Mutating a minibinder against holo-[acyl-carrier-protein] synthase

The target is holo-[acyl-carrier-protein] synthase from Chlamydiota.

Target sequence: MEIIHIGTDIIEIQRIRKAIEKHGKHILNRLFTIKEQEYCLKKAHPFASFAARFAGKEAVAKALGTGIGKIVKWKDIEILKTSSQPEVFLAPHIPASTGINKVILSISHSQNYATATAIALA

Starting binder sequence: NELEEAIEDRIAYILVLLVILEMDIDDLVKAIGDPEKAKEIIMKIISVIQKLRDAFKELKELIKELKEEEAEDGGGGNQ

Folding the sequences together gives this model.
């Protein structure tokens, strides 16, 4: 497999917290899948987990070369932690549209920031 | 329906960016008297404004496409 693109993003956790507090389920249901919401809400620091996935989806979309828009929507990217590292699941139309069927993701956060780096492989 | 979902996604993103902008402005007000910190916050505000401009541009293009599809399908939508 060959590296096609790299995407990165960083966000302050407090900004994601405030957006979720202001807009509630509207933002949660538009930006995150039900599985993602269930996972994040179980964590000791749910807003850090939400911020990490927000930054993750931005990074993935940058690595795909599309950004979030007509081709790639927020919930077309699902980020689940099934092992020691987060795993990216793409909606089936994304490989068909972009030629990219695998994205590797690394997520980290401190007390105040969440960051993500995504690598698209073909 | 795909265009409508993309429009809703853009609106949600714009709503998040507006919250970020509001918080950055509040931070700038608090940084009065600290020029180095104020410069950092101004750079964040500029970045958010550019993201907002890009998001509104994309939103307008999506709405235009949706109107064009509706005009093309209006007479043939039941065929």
């Amino acid at each position: 497999m060959e590296i096609i693109h790299i995407g990165t993003d960083i966000i302050e956790i407090q900004r994601i917290r405030k957006a979720i507090e202001k807009h509630g389920k509207h933002i949660l249901n538009r930006l995150f899948t039900i599985k993602e919401q269930e996972y994040c809400l179980k964590k000791a620091h749910p807003f850090a987990s939400f911020a990490a996935r927000f930054a993750g989806k931005e990074a993935v979309a940058k690595a795909l070369g599309t950004g979030i828009g007509k081709i790639v929507k927020w919930k077309d990217i699902e980020i689940l932690k099934t092992s020691s590292q987060p795993e990216v699941f793409l909606a089936p139309h994304i490989p068909a549209s972009t030629g990219i069927n695998k994205v590797i993701l690394s997520i980290s956060h401190s007390q105040n920031y969440a960051t993500a780096t995504a690598i698209a492989l073909a | 329906n795909e265009l409508e979902e993309a429009i809703e996604d853009r609106i949600a993103y714009i709503l998040v960016l507006l919250v970020i902008l509001e918080m950055d402005i509040d931070d700038l007000v608090k940084a009065i008297g600290d020029p180095e910190k104020a410069k950092e916050i101004i750079m964040k505000i500029i970045s958010v404004i550019q993201k907002l401009r890009d998001a509104f541009k994309e939103l307008k293009e999506l709405i235009k496409e949706l109107k064009e599809e509706e005009a093309e399908d209006g007479g043939g939508g039941n065929q």

All structures and binding outcomes here are computed predictions, not laboratory measurements.

1. Q: The starting binder is the first reference. On its first helix, D9 forms a salt bridge with target R30, rests against target K73 and W74, and hydrogen-bonds to the latter's backbone. Binder I20 touches target R15, and binder M23 covers target Q14, R15 and K18. What do D9->W, I20->K and M23->S do together?

A: The candidate ranks far worse and has no reliable placement on the target. A lost salt bridge, a positive charge near target R15 and reduced packing could each contribute.

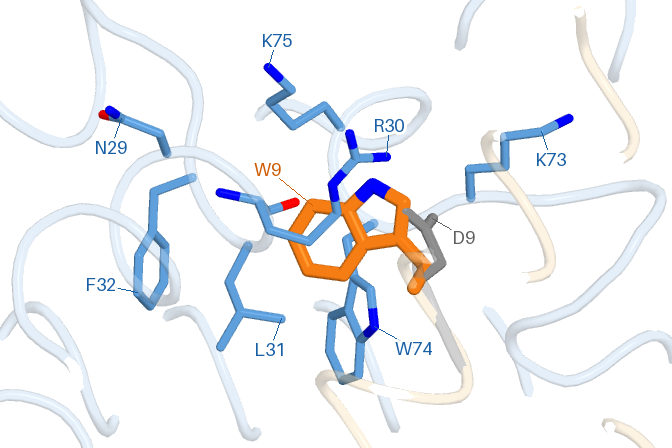
D9->W overlaid on the reference pose near target R30, K73 and W74, with the old side chain gray, the new one orange and target residues blue. These views use one predicted model apiece and draw its polar contacts as dashes; some don't hold up in repeat predictions, and the text doesn't count them.

2. Q: Binder E8 leans on target R30, binder L15 touches target H23 and I27, and E65, on the binder's second helix, pairs with target K70. How do E8->W, L15->Q and E65->I fare?

A: The set is predicted to be neutral, so the reference stays. W8 still meets target R30, Q15 keeps target H23 and hydrogen-bonds to target H26, and I65 only grazes target K70. The lost salt bridge seems dispensable, unless another change offsets it.

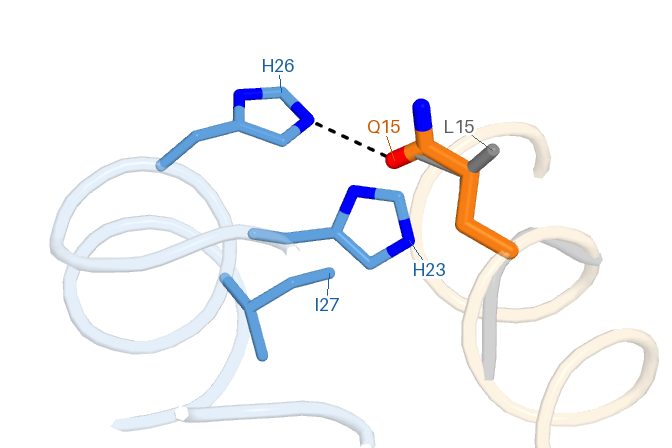
L15->Q beside target H23, H26 and I27.

3. Q: Binder Y13 lies against target F54 and W74 and hydrogen-bonds to target E58. What follows from Y13->D?

A: Predicted binding is far weaker, with no dependable pose. Aspartate probably fails because it removes the aromatic packing and points a negative charge toward target E58.

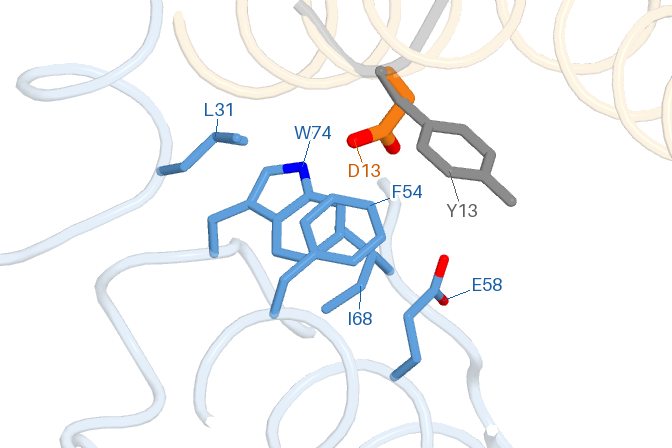
Y13->D overlaid on the reference pose near target F54, E58 and W74.

4. Q: Binder E2 brushes target K73, binder D9 engages target R30, K73 and W74, and binder D24 pairs with target R15. What about E2->K, D9->S and D24->E?

A: This candidate is predicted to bind far worse, and its position is uncertain. Serine may be too short to hold target R30, and K2 may repel target K73, but no mutation is isolated.

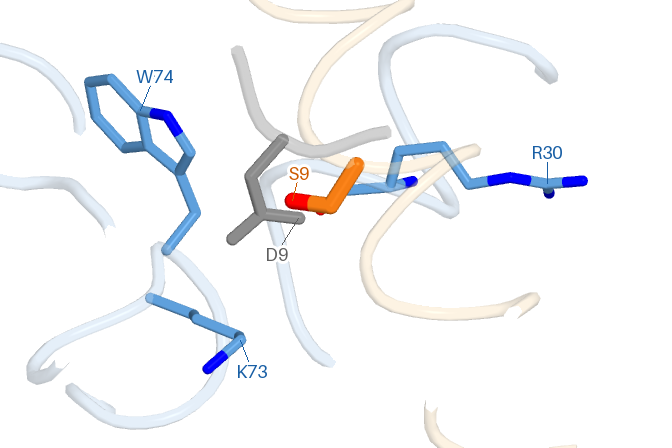
D9->S with target R30, K73 and W74.

5. Q: Binder D9 and D27 form salt bridges with target R30 and R15 respectively, while L62, on the binder's second helix, touches target K70. How does D9->W do alongside D27->W and L62->Q?

A: The combination is predicted to be strongly deleterious, and no trustworthy contacts emerge. Candidate 1 shares D9->W, which casts suspicion on a bulky ring at this polar site without proving it responsible.

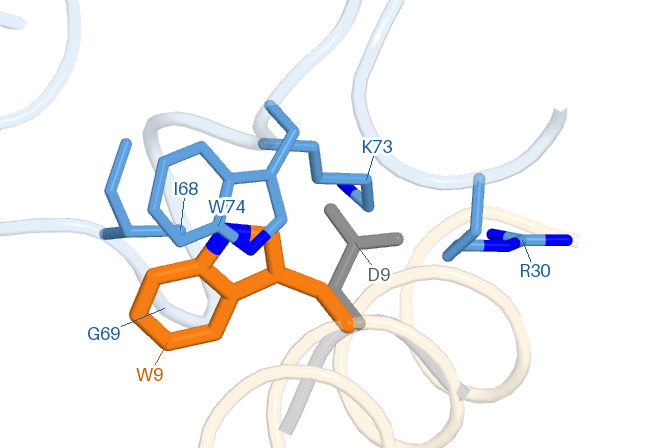
D9->W overlaid on the reference pose near target R30, I68, K73 and W74.

6. Q: Binder E8 touches target R30, binder Y13 meets target F54, E58 and W74, and binder L15 meets target H23 and I27. What comes of E8->L, Y13->R and L15->M?

A: The candidate ranks worse. L8 keeps target R30, M15 adds target H26, and the backbone of binder D9 gains a hydrogen bond to target W74. R13 forms a salt bridge with target E58 and retains target W74, but leaves target F54. Uncovering that hydrophobic ring may outweigh the gains.

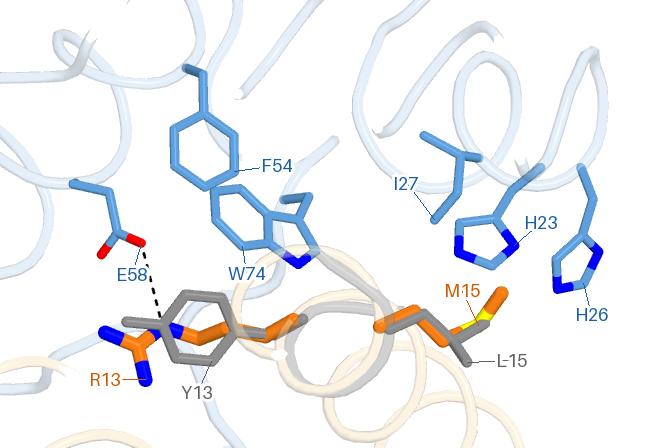
L15->M and Y13->R among target H23, H26, I27, F54, E58 and W74.

7. Q: Binder V16 nestles against target A19, I27 and F54. What is the effect of V16->M?

A: Predicted binding is much weaker, and the complex cannot be modelled with confidence. With the neighbouring side chains of this reference, the longer methionine may not fit, though no contacts confirm this.

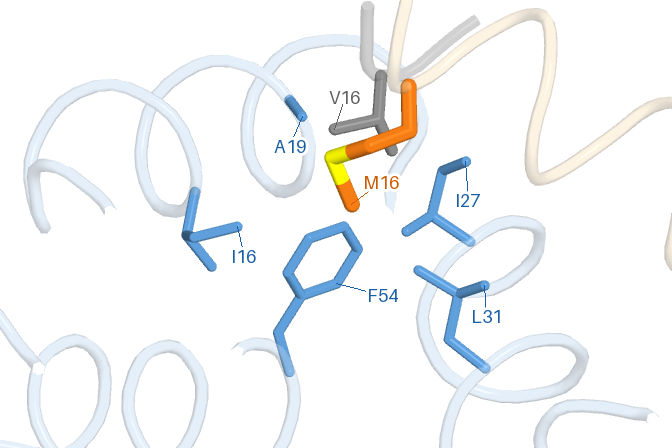
V16->M near target A19, I27, L31 and F54.

8. Q: Binder E2 skims target K73, binder E5 pairs with target R30 and touches target K73, and binder L62 rests on target K70. How do E2->V, E5->L and L62->I compare?

A: The candidate is predicted to bind worse and lacks a settled pose. Losing the E5 salt bridge is a plausible cause, although the other mutations cannot be excluded.

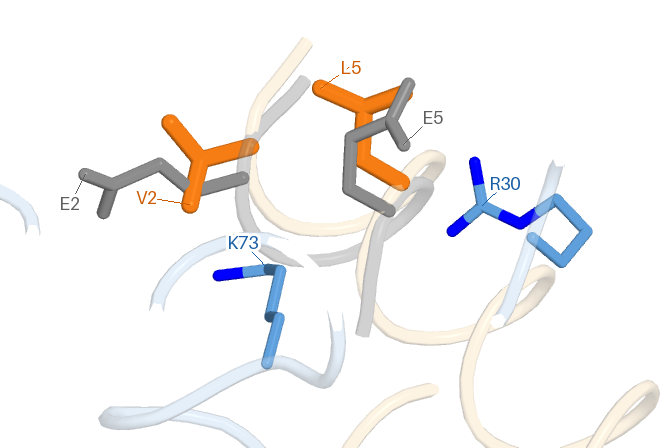
E5->L and E2->V beside target R30 and K73.

9. Q: Binder Y13 contacts target F54, E58 and W74, binder L15 contacts target H23 and I27, and binder I20 contacts target R15. What happens with Y13->R, L15->M and I20->W?

A: The candidate ranks far better and becomes the reference, carrying all three mutations forward. R13 pairs with target E58, and M15 spans target H23, H26 and I27. W20 lies against target I11, R15 and F54 and hydrogen-bonds to the backbone of target R15. Elsewhere, binder E2 gains a salt bridge with target K73 and binder V19 reaches target K22, while binder V16 loses target F54 and binder D27 loses its bridge to target R15.

Candidate 6 shares R13 and M15, so W20 is the likeliest source of the gain, perhaps by covering the hydrophobic surface that tyrosine vacates. That candidate also carries E8->L, so the comparison is imperfect.

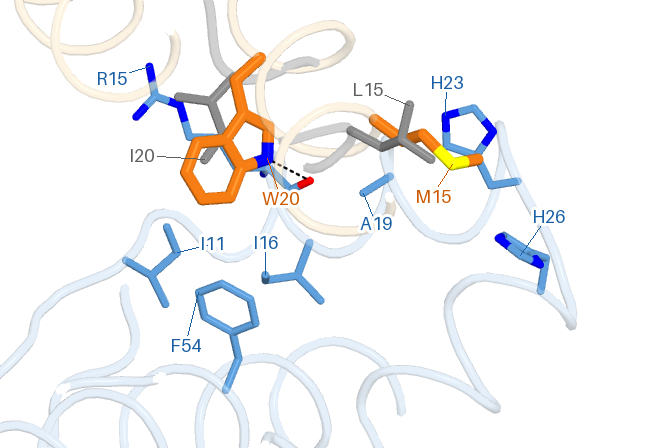
I20->W and L15->M with target I11, R15, H23, H26 and F54.

10. Q: Binder A6 lightly touches the target loop at G69, K70 and K73. Binder D9 holds target R30, K73 and W74, and binder R10 hydrogen-bonds to the backbone of target I68. What do A6->V, D9->N and R10->V bring?

A: Predicted binding is about the same, and the reference stands. V6 meets target K70, N9 hydrogen-bonds to target R30, V10 has no lasting contact, and binder R13 loses its bridge to target E58. In this background, a neutral polar link to target R30 may suffice.

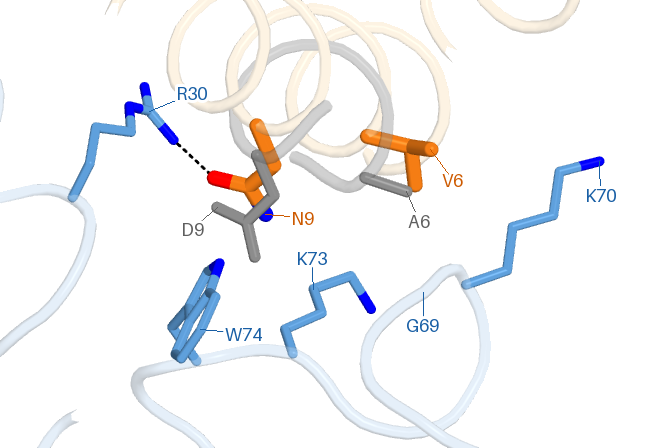
D9->N and A6->V near target R30, K70, K73 and W74.

11. Q: Binder A6 sits at the fringe of target G69, K70 and K73. What does A6->D do alone?

A: It is predicted to be neutral and is not kept. D6 forms a salt bridge with target K73, but binder E5 and E8 stop packing against target K73 and R30 respectively, and binder D9 loses its hydrogen bond to target W74. Gain and losses seem to cancel.

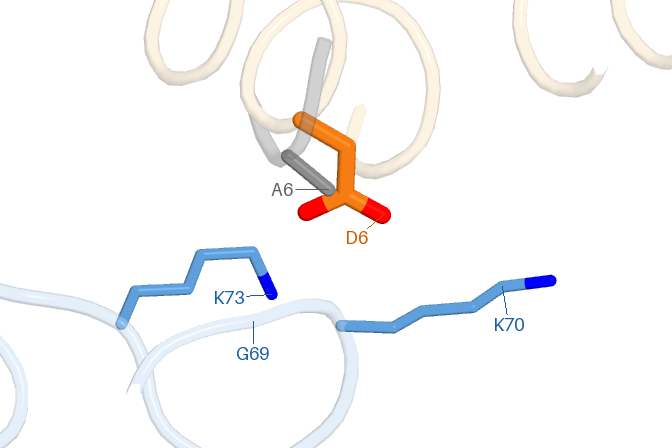
A6->D beside target G69, K70 and K73.

12. Q: Binder E2 now pairs with target K73. How does E2->I fare?

A: The candidate ranks about level, leaving the reference in place. I2 only brushes target K70 and K73. A salt bridge at the helix tip is probably exposed to water and worth little.

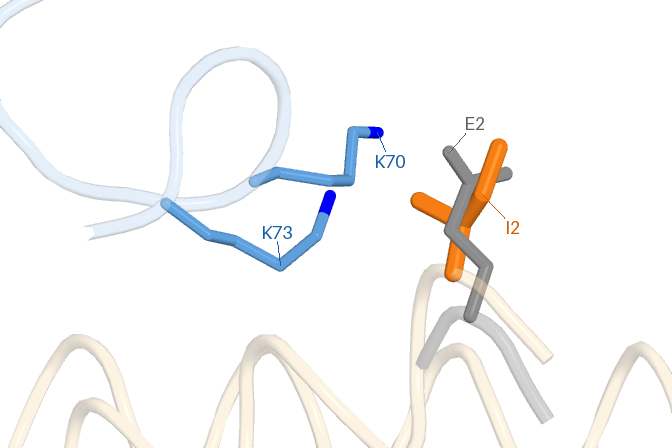
E2->I with target K70 and K73.

13. Q: Binder E2 pairs with target K73, while binder L62 and E65 meet target K70 through packing and a salt bridge respectively. What results from E2->P, L62->K and E65->R?

A: The set is predicted to be deleterious. P2 scarcely reaches target K73, K62 grazes target G69, and R65 finds no stable partner. Placing positive charges near target K70 while removing its contacts is the likely cost.

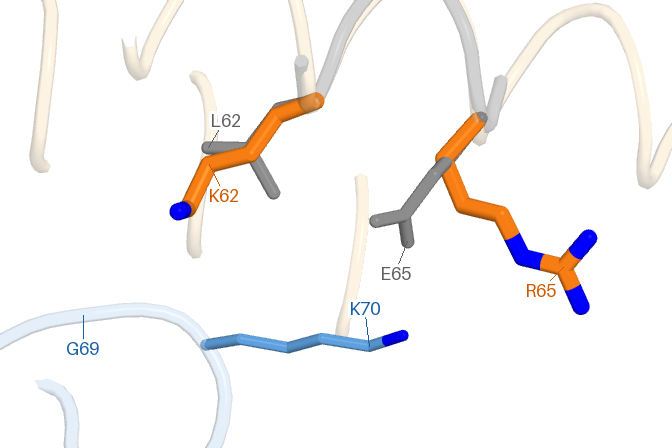
L62->K and E65->R near target G69 and K70.

14. Q: In the reference, binder E22 makes only glancing contact with target K22. What about E22->D?

A: Predicted binding is essentially unchanged, and E22 stays. The shorter D22 has no persistent contact, but there was apparently little to lose.

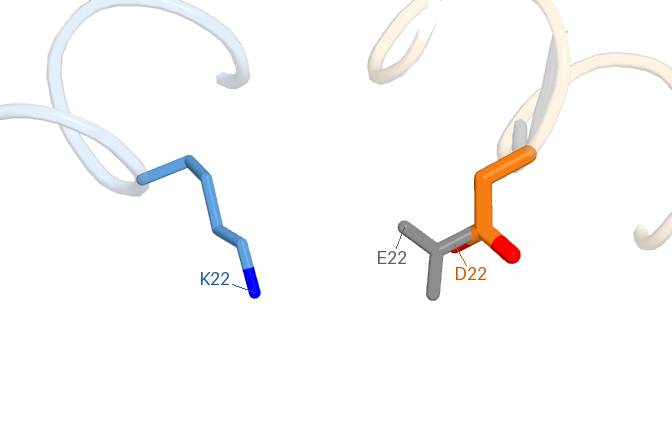
E22->D beside target K22.

15. Q: Binder E2 offers its charge to target K73. What happens with E2->Y?

A: The candidate is predicted to bind about as well and is not adopted. Y2 lies against target K73, so ring packing may stand in for the charge pair, or neither may matter much.

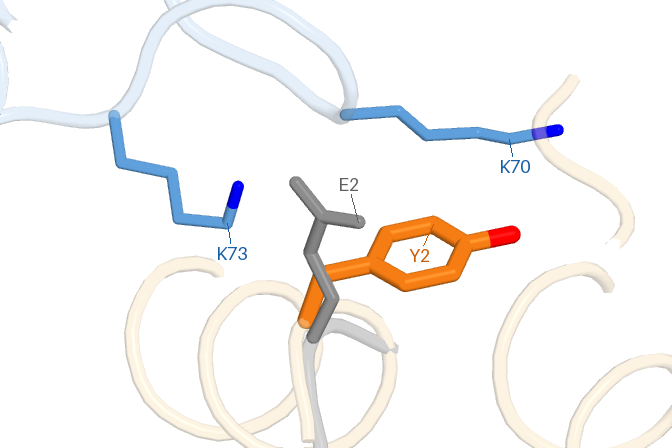
E2->Y near target K70 and K73.

16. Q: Along the target loop, binder E2 pairs with K73, binder A6 skims G69, K70 and K73, and binder R10 bonds to the I68 backbone. How do E2->W, A6->H and R10->V rank?

A: They rank about the same, and the reference holds. W2 rests on target K73, H6 covers target G69, K70 and K73, and V10 makes no steady contact. Binder E5 loses target K73, and binder D9 loses its packing and hydrogen bond with target W74. Added bulk here appears merely to exchange contacts.

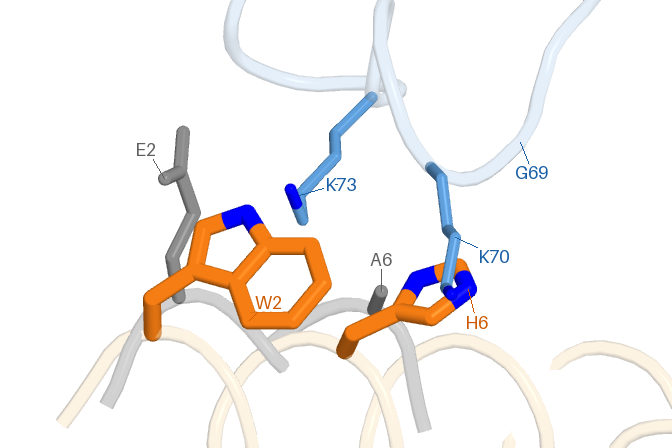
A6->H and E2->W with target G69, K70 and K73.

17. Q: Binder V16 now touches target A19 and I27. What does V16->M do in this reference?

A: It is predicted to be beneficial, and the candidate becomes the reference. M16 keeps target A19 and I27 and extends to target L31 and F54, probably filling the hydrophobic patch more fully. The same mutation ranks far worse in candidate 7, so its value depends on the mutations at binder positions 13, 15 and 20. Replacing Y13 may have opened room.

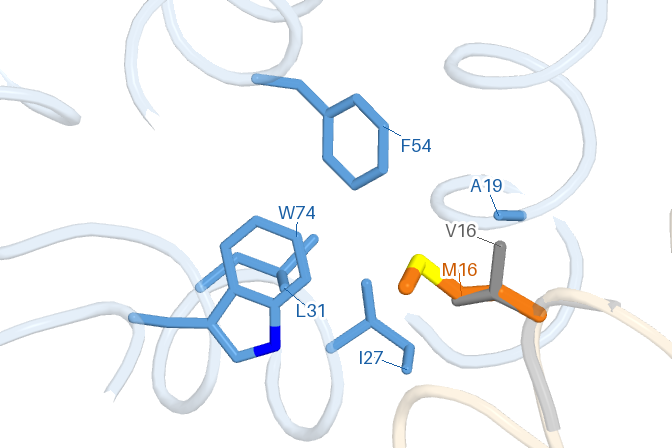
V16->M among target A19, I27, L31, F54 and W74.

18. Q: Binder E2 still forms its salt bridge with target K73. What is the effect of E2->P alone?

A: The mutation is predicted to be neutral and is left behind. P2 hardly touches target K73, and proline is often tolerated at the start of a helix. This suggests that the second-helix mutations explain candidate 13, although the reference differs.

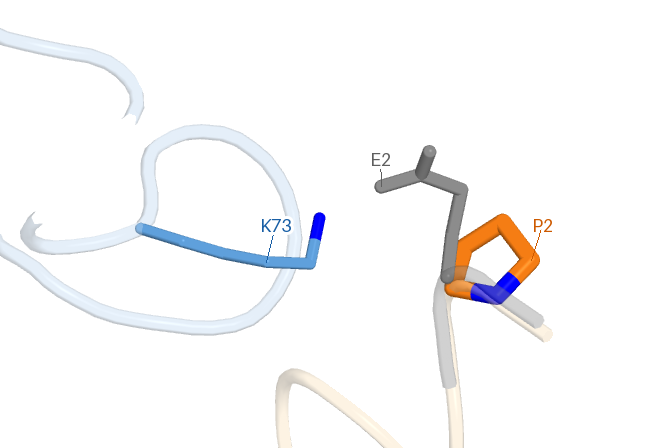
E2->P beside target K73.

19. Q: Binder E2 and R13 pair with target K73 and E58 respectively, and binder M23 lies across target Q14, R15 and K18. What do E2->V, R13->N and M23->L produce?

A: Predicted binding is far weaker, with no credible pose. Position 2 tolerates varied side chains, so suspicion falls on the short N13 or the branched L23. Candidate 10 loses the bridge to target E58 without penalty, so that loss alone may not explain the result.

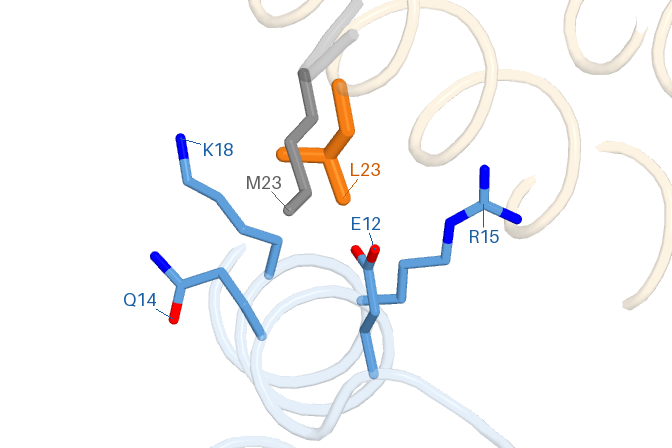
M23->L near target E12, Q14, R15 and K18.

The best design is candidate 17, which carries Y13->R, L15->M, V16->M and I20->W. It ranks far better than the start and has a confidently predicted interface.

Final binder sequence: NELEEAIEDRIARIMMLLVWLEMDIDDLVKAIGDPEKAKEIIMKIISVIQKLRDAFKELKELIKELKEEEAEDGGGGNQ

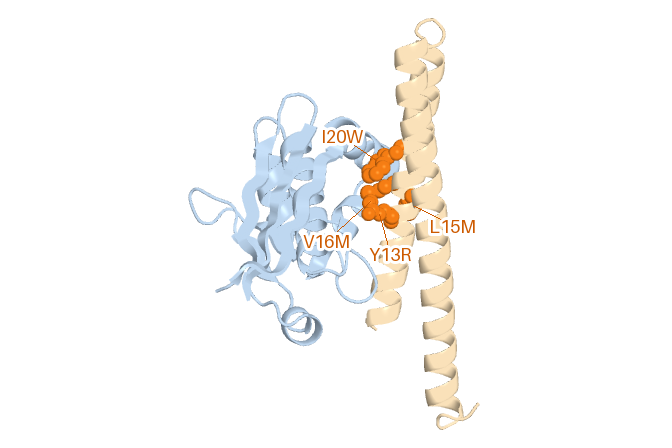
The final complex, with the target pale blue, the binder pale orange and the side chains that differ from the start as orange spheres.

The predictions favor a binder whose first helix covers the hydrophobic surface around target F54. Tryptophan at position 20 supplies a broad ring and a hydrogen bond, and methionine at 16 helps once R13, M15 and W20 are present. Long side chains at binder positions 13, 15 and 23 complete this face, with arginine reaching target E58 and the methionines lying along the target's helices, though their separate contributions are unresolved.

Around this core, the favored design sets acids against the target's positive residues: binder E5 and D9 at target R30, binder D24 at target R15, and binder E65, supported by L62, at target K70. Asparagine can serve at position 9 in at least one combination, and the mutations tried at positions 2, 6, 10 and 22 bring no predicted gain. The predictions disfavor aspartate at 13 and methionine at 16 in the starting background. Less certainly, because these mutations come in groups, they also disfavor tryptophan or serine at 9, leucine at 5, lysine at 20, asparagine at 13, replacing M23, and positive charges facing target K70.